The target is bacteriohemerythrin from Accumulibacter sp.

Target sequence: MELYVAGQLPEALLVGVPDIDQQHEEIFNRISLLKAQCLESGFAAVEGFADVLELFAQHFATEQMLAEEAAIDFGEHASIHQDTLRILYKALSDALAGDQDVYSLLRYAEYWFERHIGEDDRLFASALSAANGRHTSQQRRPLSSSFSAHA

Starting binder: SIKEELEEVMFALFNVFKDLEDPEILIKKLKKIKKMAKKVYKKSGDKDLKKAIKLIKKLIKMVKNGEGSPEDYEAMVHEIVEVLFKALRKQ

Predicted starting complex, target first:
């Protein structure tokens, strides 16, 4: 079975930005819960998948805001977000009509998100940390808590 | 449109994950998906779509020959979807 323990991301999935890591963890915990409910009951609630997509959208909005505040070019990353949400919301529409298997959508969303973190979010987190180090150096050293204000 | 047809190929692939342990059903669905993908490739000529078709053919052969595990099949389906997503983003 899938290996995400509630409240604990494996180190390989941590990107080192607390607010982002917290959202990543919440999303995987929700997917894990929904997959377990589906296996137990034999039924996957379409509303649960819709909730996962809303969490994706909220997370993507957080990353967009952080990128804007740090003056990081986020165009390609945002394009990936938009294309992914469009596909998954269309799949949700098919699931509402009874034409798409929700458990399979949860598995794909989990796979996609894991890869997205390792490829796109890790690079973004690196760029964000570098930008904040430069701003902190120019503005005197504030305490590191300034990142947590965005969650 | 080519984009919408490609999305339908991806949606059909999303529905094979529940059949990874049933070779007859899996092969049947993959053959239908291959036919759908070839129709889109005729219109677009996209290299990534051609690559996806090759991977679908390889997966069908593996399943027919009893090669690999359901986990191997799942990994290949994920790769095919990723290649299709790359093709989709070019449309």
């Amino acid at each position: 079975m899938e290996l995400y323990v509630a409240g604990q991301l494996p180190e390989a999935l941590l990107v080192g930005v607390p607010d982002i890591d917290q959202q990543h963890e919440e999303i995987f915990n929700r997917i894990s819960l929904l997959k377990a409910q589906c296996l137990e009951s034999g039924f996957a609630a379409v509303e649960g998948f819709a909730d996962v997509l809303e969490l994706f959208a909220q997370h993507f909005a957080t990353e967009q805001m952080l990128a804007e505040e740090a003056a990081i070019d986020f165009g390609e990353h945002a394009s990936i977000h938009q294309d992914t949400l469009r596909i998954l919301y269309k799949a949700l529409s098919d699931a509402l009509a009874g034409d798409q298997d929700v458990y399979s959508l949860l598995r794909y969303a989990e796979y996609w998100f894991e890869r997205h973190i390792g490829e796109d979010d890790r690079l973004f987190a690196s760029a964000l940390s570098a930008a904040n180090g430069r701003h902190t150096s120019q503005q005197r050293r504030p305490l590191s808590s300034s990142f947590s204000a965005h969650a | 449109s080519i984009k919408e047809e490609l999305e339908e190929v991806m949606f059909a692939l999303f529905n094979v994950f529940k059949d990874l342990e049933d070779p007859e059903i899996l092969i049947k669905k993959l053959k239908k998906i291959k036919k759908m993908a070839k129709k889109v490739y005729k219109k677009s000529g996209d290299k990534d779509l051609k690559k996806a078709i090759k991977l679908i053919k390889k997966l069908i052969k593996m399943v027919k020959n009893g090669e690999g595990s359901p986990e191997d099949y799942e990994a290949m389906v994920h790769e095919i979807v990723e290649v299709l997503f790359k093709a989709l983003r070019k449309q």

All structures here are computed rather than measured, so every effect on binding is a prediction.

What does Phe17Asn + Glu82Lys do to the starting binder, the current lead? The modelled interface deteriorates sharply, and no reliable pose emerges. Phe17, on the binder's helix 1, rests against target Ser104, while Glu82, on helix 4, forms a salt bridge with target Arg115. Lysine would plausibly repel that arginine, though either mutation could be responsible.

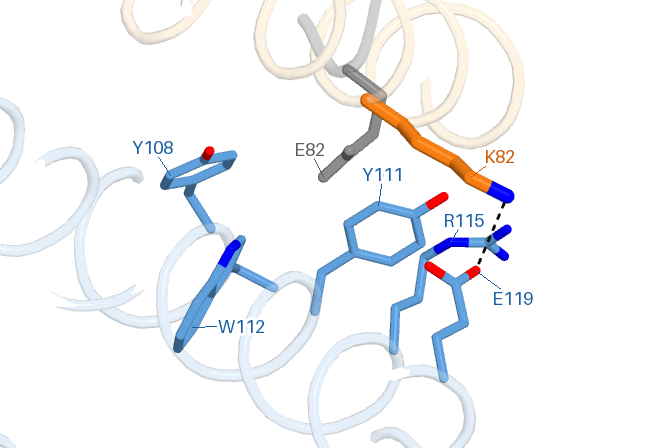
Glu82Lys near target Arg115 and Glu119, with the old side chain in gray, the new one in orange and target residues in blue. Dashes in these pictures mark polar contacts in a single prediction; a bond that most other predictions lack is treated as absent in the text.

How does Glu74Gln + Glu82Pro fare? Again the modelled interface deteriorates greatly, leaving the binder's placement uncertain. The mutant removes two helix 4 charges that pair with target Arg107 and Arg115, and proline may also distort the helix.

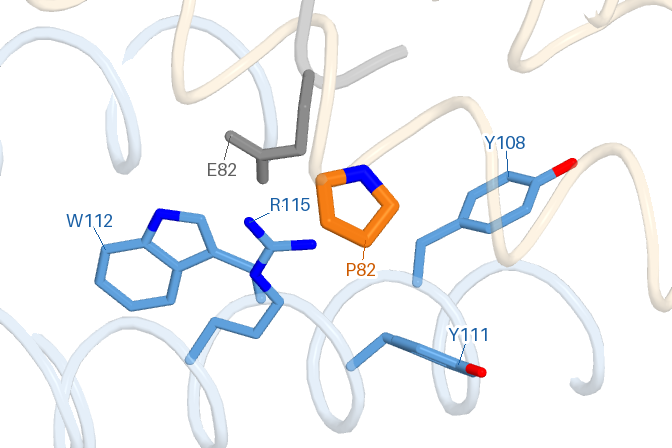
Glu82Pro near target Tyr111, Trp112 and Arg115.

What follows from Lys3Gln + Glu74Trp? The modelled interface deteriorates severely. Gln3, on helix 1, removes a positive charge near target Arg86 and only grazes that residue. Trp74 lies against target Met1 and Arg107 but cannot form a salt bridge, suggesting that bulk is a poor substitute for charge here.

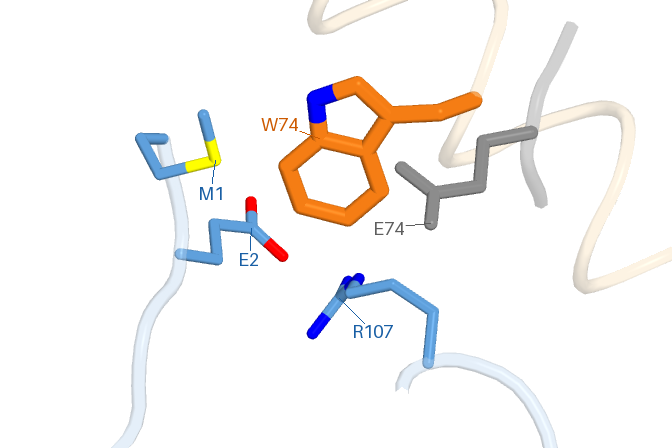
Glu74Trp with target Met1, Glu2 and Arg107.

How does helix 1 respond to Asn15Tyr + Phe17Tyr? The modelled interface deteriorates. Asn15 hydrogen-bonds to a target loop, at Gln100 and the backbone of Asp99 and Asp101. Tyr15 still touches the loop but trades those bonds for one to target Asp94, while Tyr17 extends to target Arg107 and Tyr108. The lost loop bonds may outweigh the added packing.

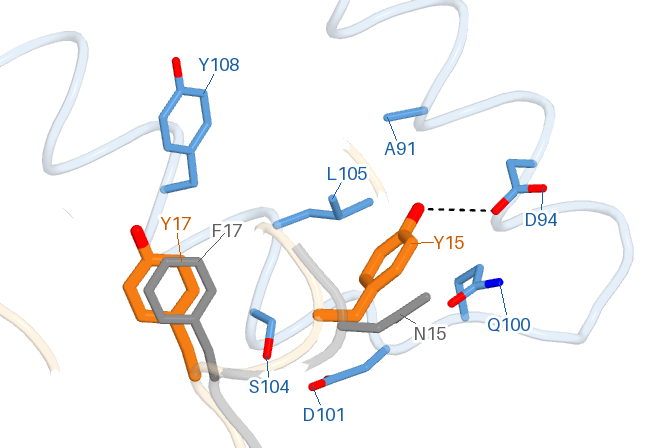
Asn15Tyr + Phe17Tyr with target Asp94, Gln100, Asp101, Ser104 and Tyr108.

What about Phe11Trp + Phe17Lys? The modelled interface deteriorates so far that no dependable pose is found. In the current lead, these helix 1 rings cover target Lys90, Ala91 and Ser104. Tryptophan may be too large, and lysine would add positive charge near target Arg107.

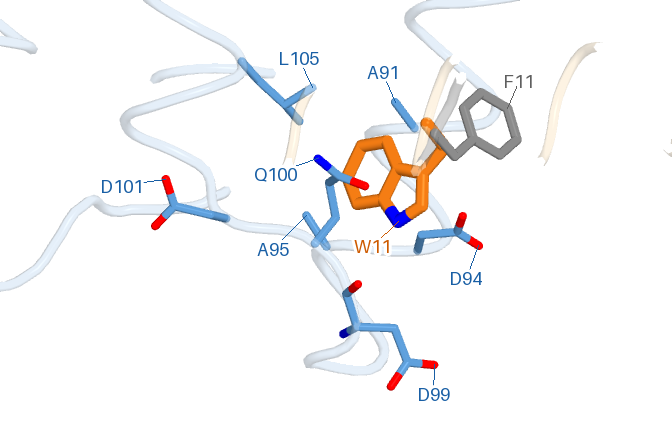
Phe11Trp, laid onto the earlier design's pose, near target Ala91, Asp94 and Leu105.

Where does Phe14Tyr + Arg89Tyr lead? The modelled interface deteriorates, and the binder shifts. Phe14, on helix 1, sits among target Ile87, Ala91, Leu105 and Tyr108, a greasy patch that may not suit a hydroxyl. Tyr14 lies instead along Ser104, Arg107, Tyr108 and Tyr111. On helix 4, Tyr89 rests on target Arg115, having lost the arginine's salt bridges to target Glu76 and Asp83.

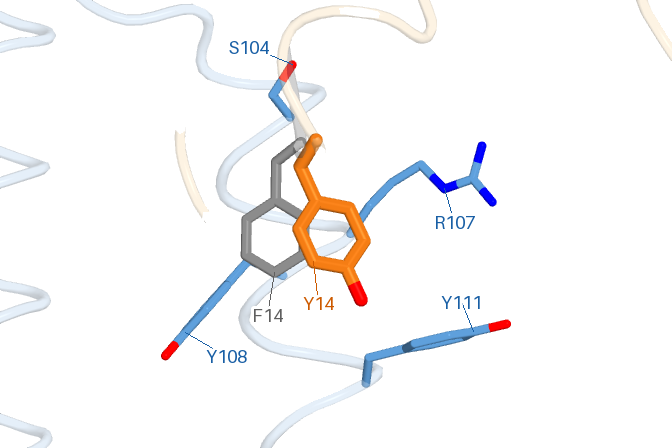
Phe14Tyr, with the old binder laid onto the new pose, beside target Ser104, Arg107, Tyr108 and Tyr111.

What is the effect of Lys3Glu + Arg89Ala? The modelled interface deteriorates. Glu3 gains a salt bridge to target Arg86 but comes near the like-charged target Asp83. Ala89 hardly reaches the target, giving up both of Arg89's salt bridges and its hydrogen bond to target Ser79, probably the greater cost.

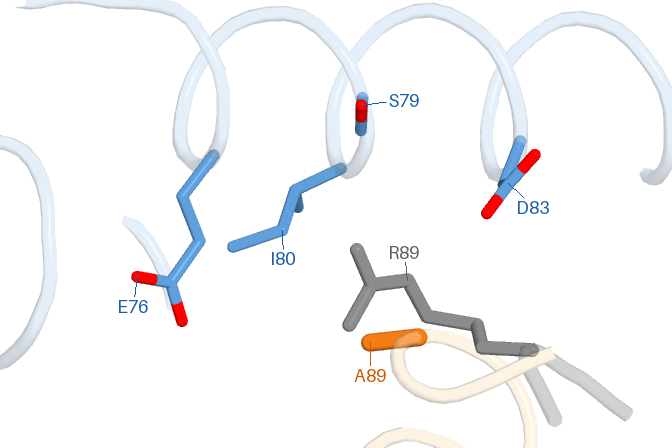
Arg89Ala with target Glu76, Ser79, Ile80 and Asp83.

How does Glu7Leu + Phe14Tyr compare with the current lead? Its modelled interface deteriorates. Leu7, on helix 1, touches target Ile87 and Tyr108 but forfeits salt bridges to target Arg86 and Lys90. The binder shifts and Tyr14 makes the same contacts as in the previous Tyr14 mutant, hinting that tyrosine drives the movement.

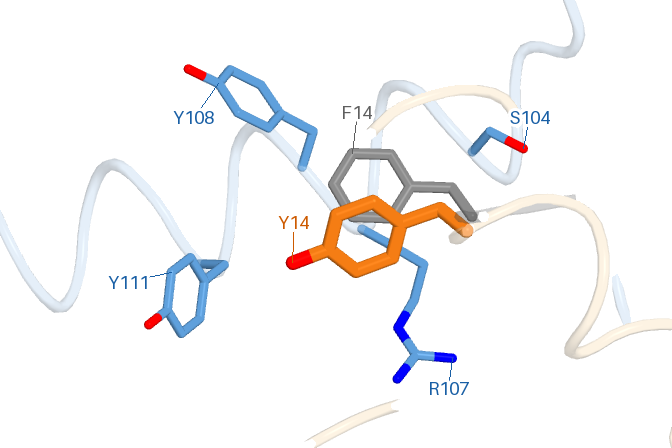
Phe14Tyr, with the old binder overlaid on the new pose, near target Ser104, Arg107, Tyr108 and Tyr111.

What happens with Glu82Ser + Arg89Leu? The modelled interface deteriorates drastically, with no trustworthy pose. Neither replacement can keep helix 4's salt bridges to target Arg115, Glu76 and Asp83, which likely help to position the binder.

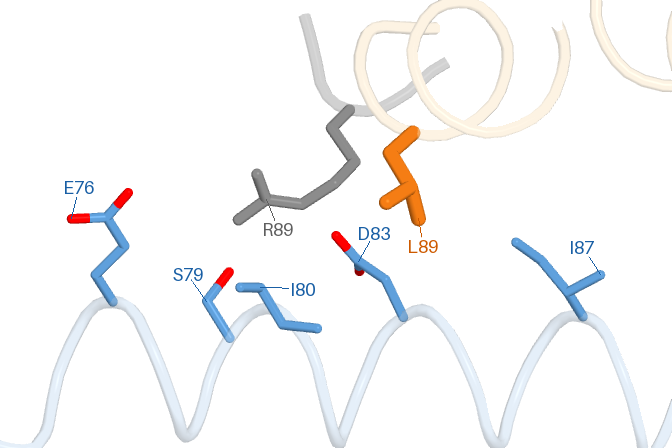
Arg89Leu near target Glu76, Ser79, Ile80 and Asp83.

And Phe14Trp + His78Val? A large deterioration of the modelled interface follows. Trp14 keeps most of phenylalanine's contacts but loses target Ile87, and Val78, on helix 4, still meets target Tyr111. These modest differences do not explain so large a drop.

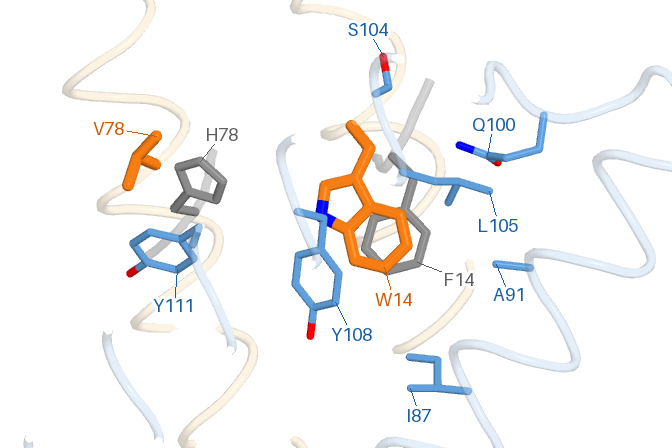
Phe14Trp + His78Val with target Ile87, Ala91, Leu105, Tyr108 and Tyr111.

What comes of Glu8Asn + Phe14Val? The modelled interface improves, and this mutant becomes the current lead. On helix 1, Asn8 hydrogen-bonds to target Lys90, where glutamate had no lasting contact. Val14 touches only target Ser104 and Tyr108, but binder Phe11 now reaches target Leu105, and binder Phe17 reaches Arg107 and Tyr108. The smaller side chain may let its neighbours settle closer, although the two mutations cannot be credited separately.

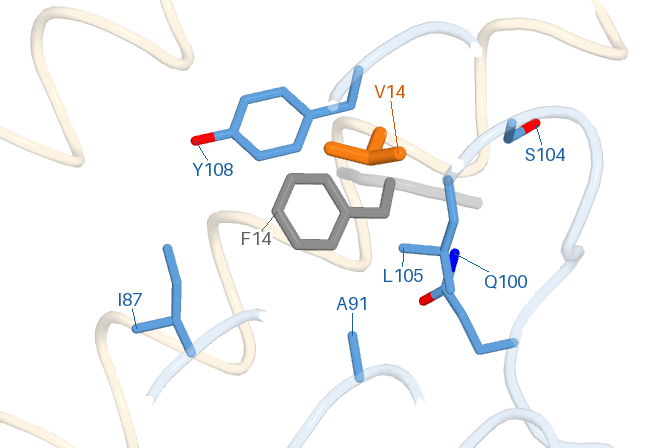
Phe14Val with target Ile87, Ala91, Ser104, Leu105 and Tyr108.

What does shortening two acids, Glu74Asp + Glu82Asp, do? The modelled interface deteriorates markedly, and the pose moves. Asp74 loses the salt bridge to target Arg107 and merely brushes Met1. Asp82 does pair with target Arg115, whereas Glu82 in the current lead sits near the like-charged target Glu119. Reach therefore seems to matter as well as charge, at least at position 74.

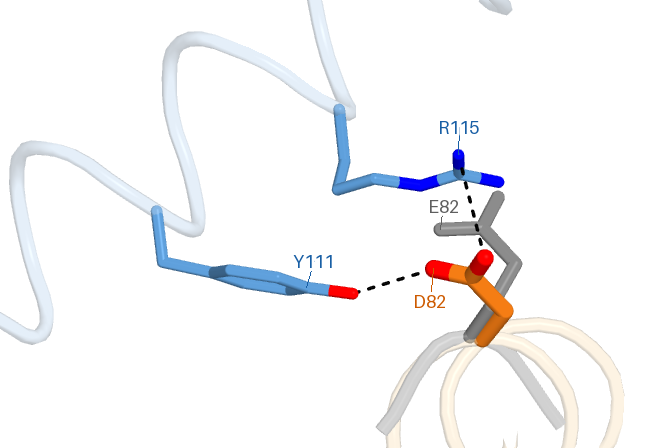
Glu82Asp, with the old binder laid onto the new pose, beside target Tyr111 and Arg115.

How does Phe85Ile + Arg89Asn turn out? The modelled interface deteriorates steeply. Phe85, on helix 4, covers target Asp83, Thr84 and Ile87, whereas Ile85 scarcely touches Tyr108. Asn89 makes only glancing contact with target Asp83, without salt bridges. Both replacements appear too short to hold this end of the helix to the target.

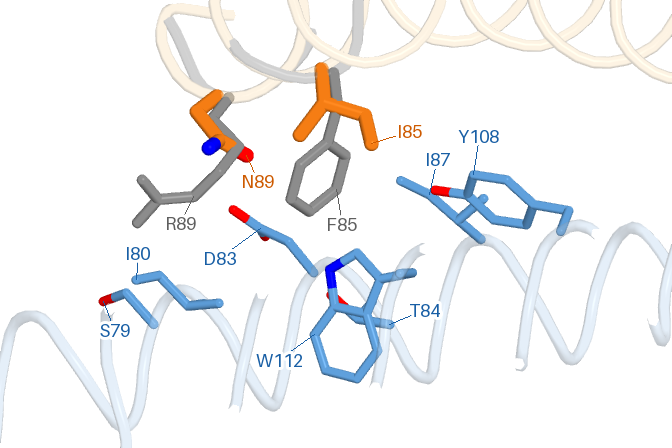
Phe85Ile + Arg89Asn with target Ser79, Ile80, Asp83, Thr84, Ile87 and Tyr108.

What changes with Met62Ala + Val81Phe? The modelled interface deteriorates heavily. Position 62, on helix 3, has no steady contact with the target either way, and Phe81, on helix 4, meets target Tyr108 as valine did. Elsewhere, binder Phe11 loses target Leu105 and binder Asn15 loses its hydrogen bond to target Gln100. The ring may wedge the surfaces apart, or alanine may weaken the binder's own packing.

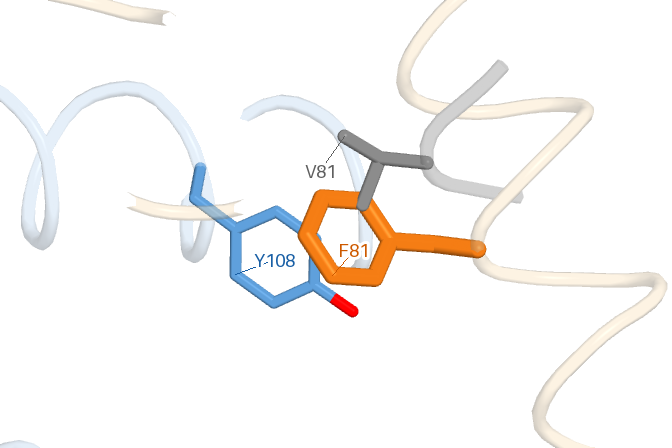
Val81Phe beside target Tyr108.

What results from Glu7Arg + Glu74Ala? The modelled interface deteriorates substantially. Arg7 turns a salt bridge with target Arg86 into a meeting of like charges, and Ala74 touches target Tyr111 instead of pairing with Arg107. Both target arginines lose an acidic partner, a likely reason for the decline.

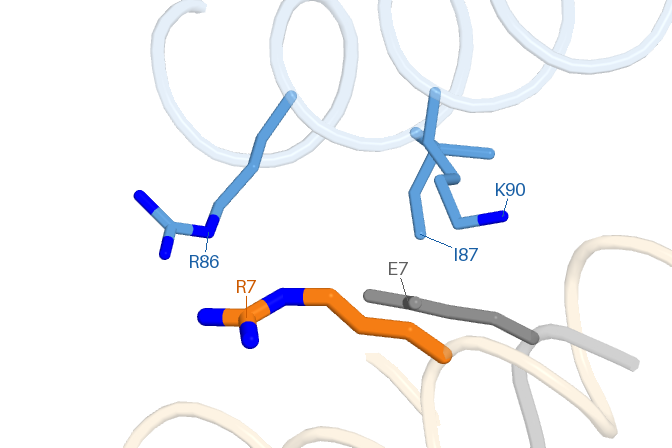
Glu7Arg with target Arg86, Ile87 and Lys90.

How about Glu4Asp + Phe17Ile? The modelled interface improves, and the current lead takes on both mutations. Asp4, on helix 1, forms a salt bridge with target Arg86, where Glu4 had no steady contact. Ile17 keeps only target Ser104, letting go of Arg107 and Tyr108, while binder Glu74 now packs against Arg107 and binder Lys18 gains a backbone hydrogen bond with Ser104. The new charge pair, the slimmer side chain or both may help.

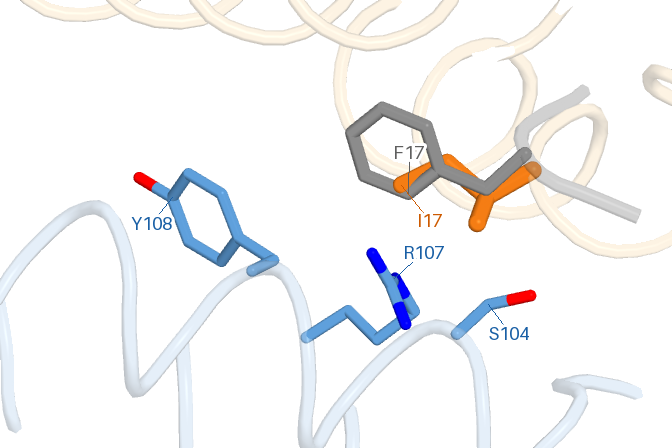
Phe17Ile with target Ser104, Arg107 and Tyr108.

What does Met10Leu + Phe11Leu bring to helix 1? The modelled interface improves, and both mutations are kept. Leu10 packs against target Ile87, which methionine only skimmed. Leu11 sits on target Ile87, Lys90 and Ala91, giving up the ring's contacts with Leu88, Gln100, Leu105 and Tyr108. Binder Lys3 also gains a salt bridge to target Asp83. A snugger fit around Ile87 may be worth more than a broad spread of contacts.

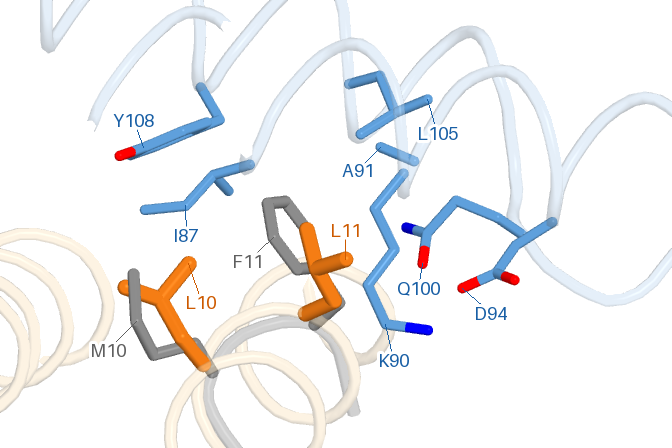
Met10Leu + Phe11Leu with target Ile87, Lys90, Ala91, Leu105 and Tyr108.

This mutant is the best design overall. It carries Glu4Asp + Glu8Asn + Met10Leu + Phe11Leu + Phe14Val + Phe17Ile, all on helix 1, and its confidently modelled interface improves greatly on that of the starting binder.

Final binder: SIKDELENVLLALVNVIKDLEDPEILIKKLKKIKKMAKKVYKKSGDKDLKKAIKLIKKLIKMVKNGEGSPEDYEAMVHEIVEVLFKALRKQ

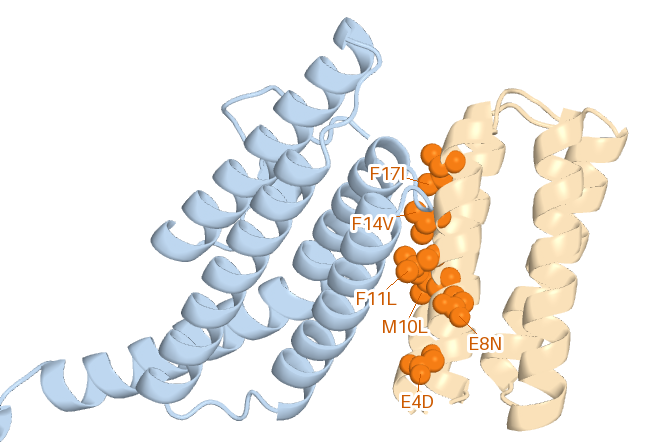
The whole final complex, with the target in pale blue, the binder in pale orange and the side chains that differ from the start as orange spheres.

Because the mutations came in pairs, the preferences at single positions are inferences. On helix 1, the predictions favor compact aliphatic side chains: Leu10 and Leu11 at target Ile87, Val14 at target Leu105 and Tyr108, and Ile17 at target Ser104. Polar residues flank them, with Asp4 and Glu7 pairing with target Arg86, Lys3 with Asp83, Asn8 hydrogen-bonding to Lys90, and Asn15 to the Gln100–Asp101 loop.

On helix 4, the predictions favor keeping the original residues. Glu74 and Glu82 supply long acidic side chains for target Arg107 and Arg115, and Arg89 supplies a long basic one for target Glu76 and Asp83. Among them, His78 rests on target Tyr111, the small Val81 on Tyr108, and the Phe85 ring on Ile80 and Ile87.

The predictions argue against tyrosine or tryptophan at binder positions 11, 14 and 15 wherever tried, against asparagine, lysine or tyrosine at 17, and against a ring at 81. They also disfavor losing the acid at 7 and shortening, neutralizing or reversing the charged side chains of helix 4.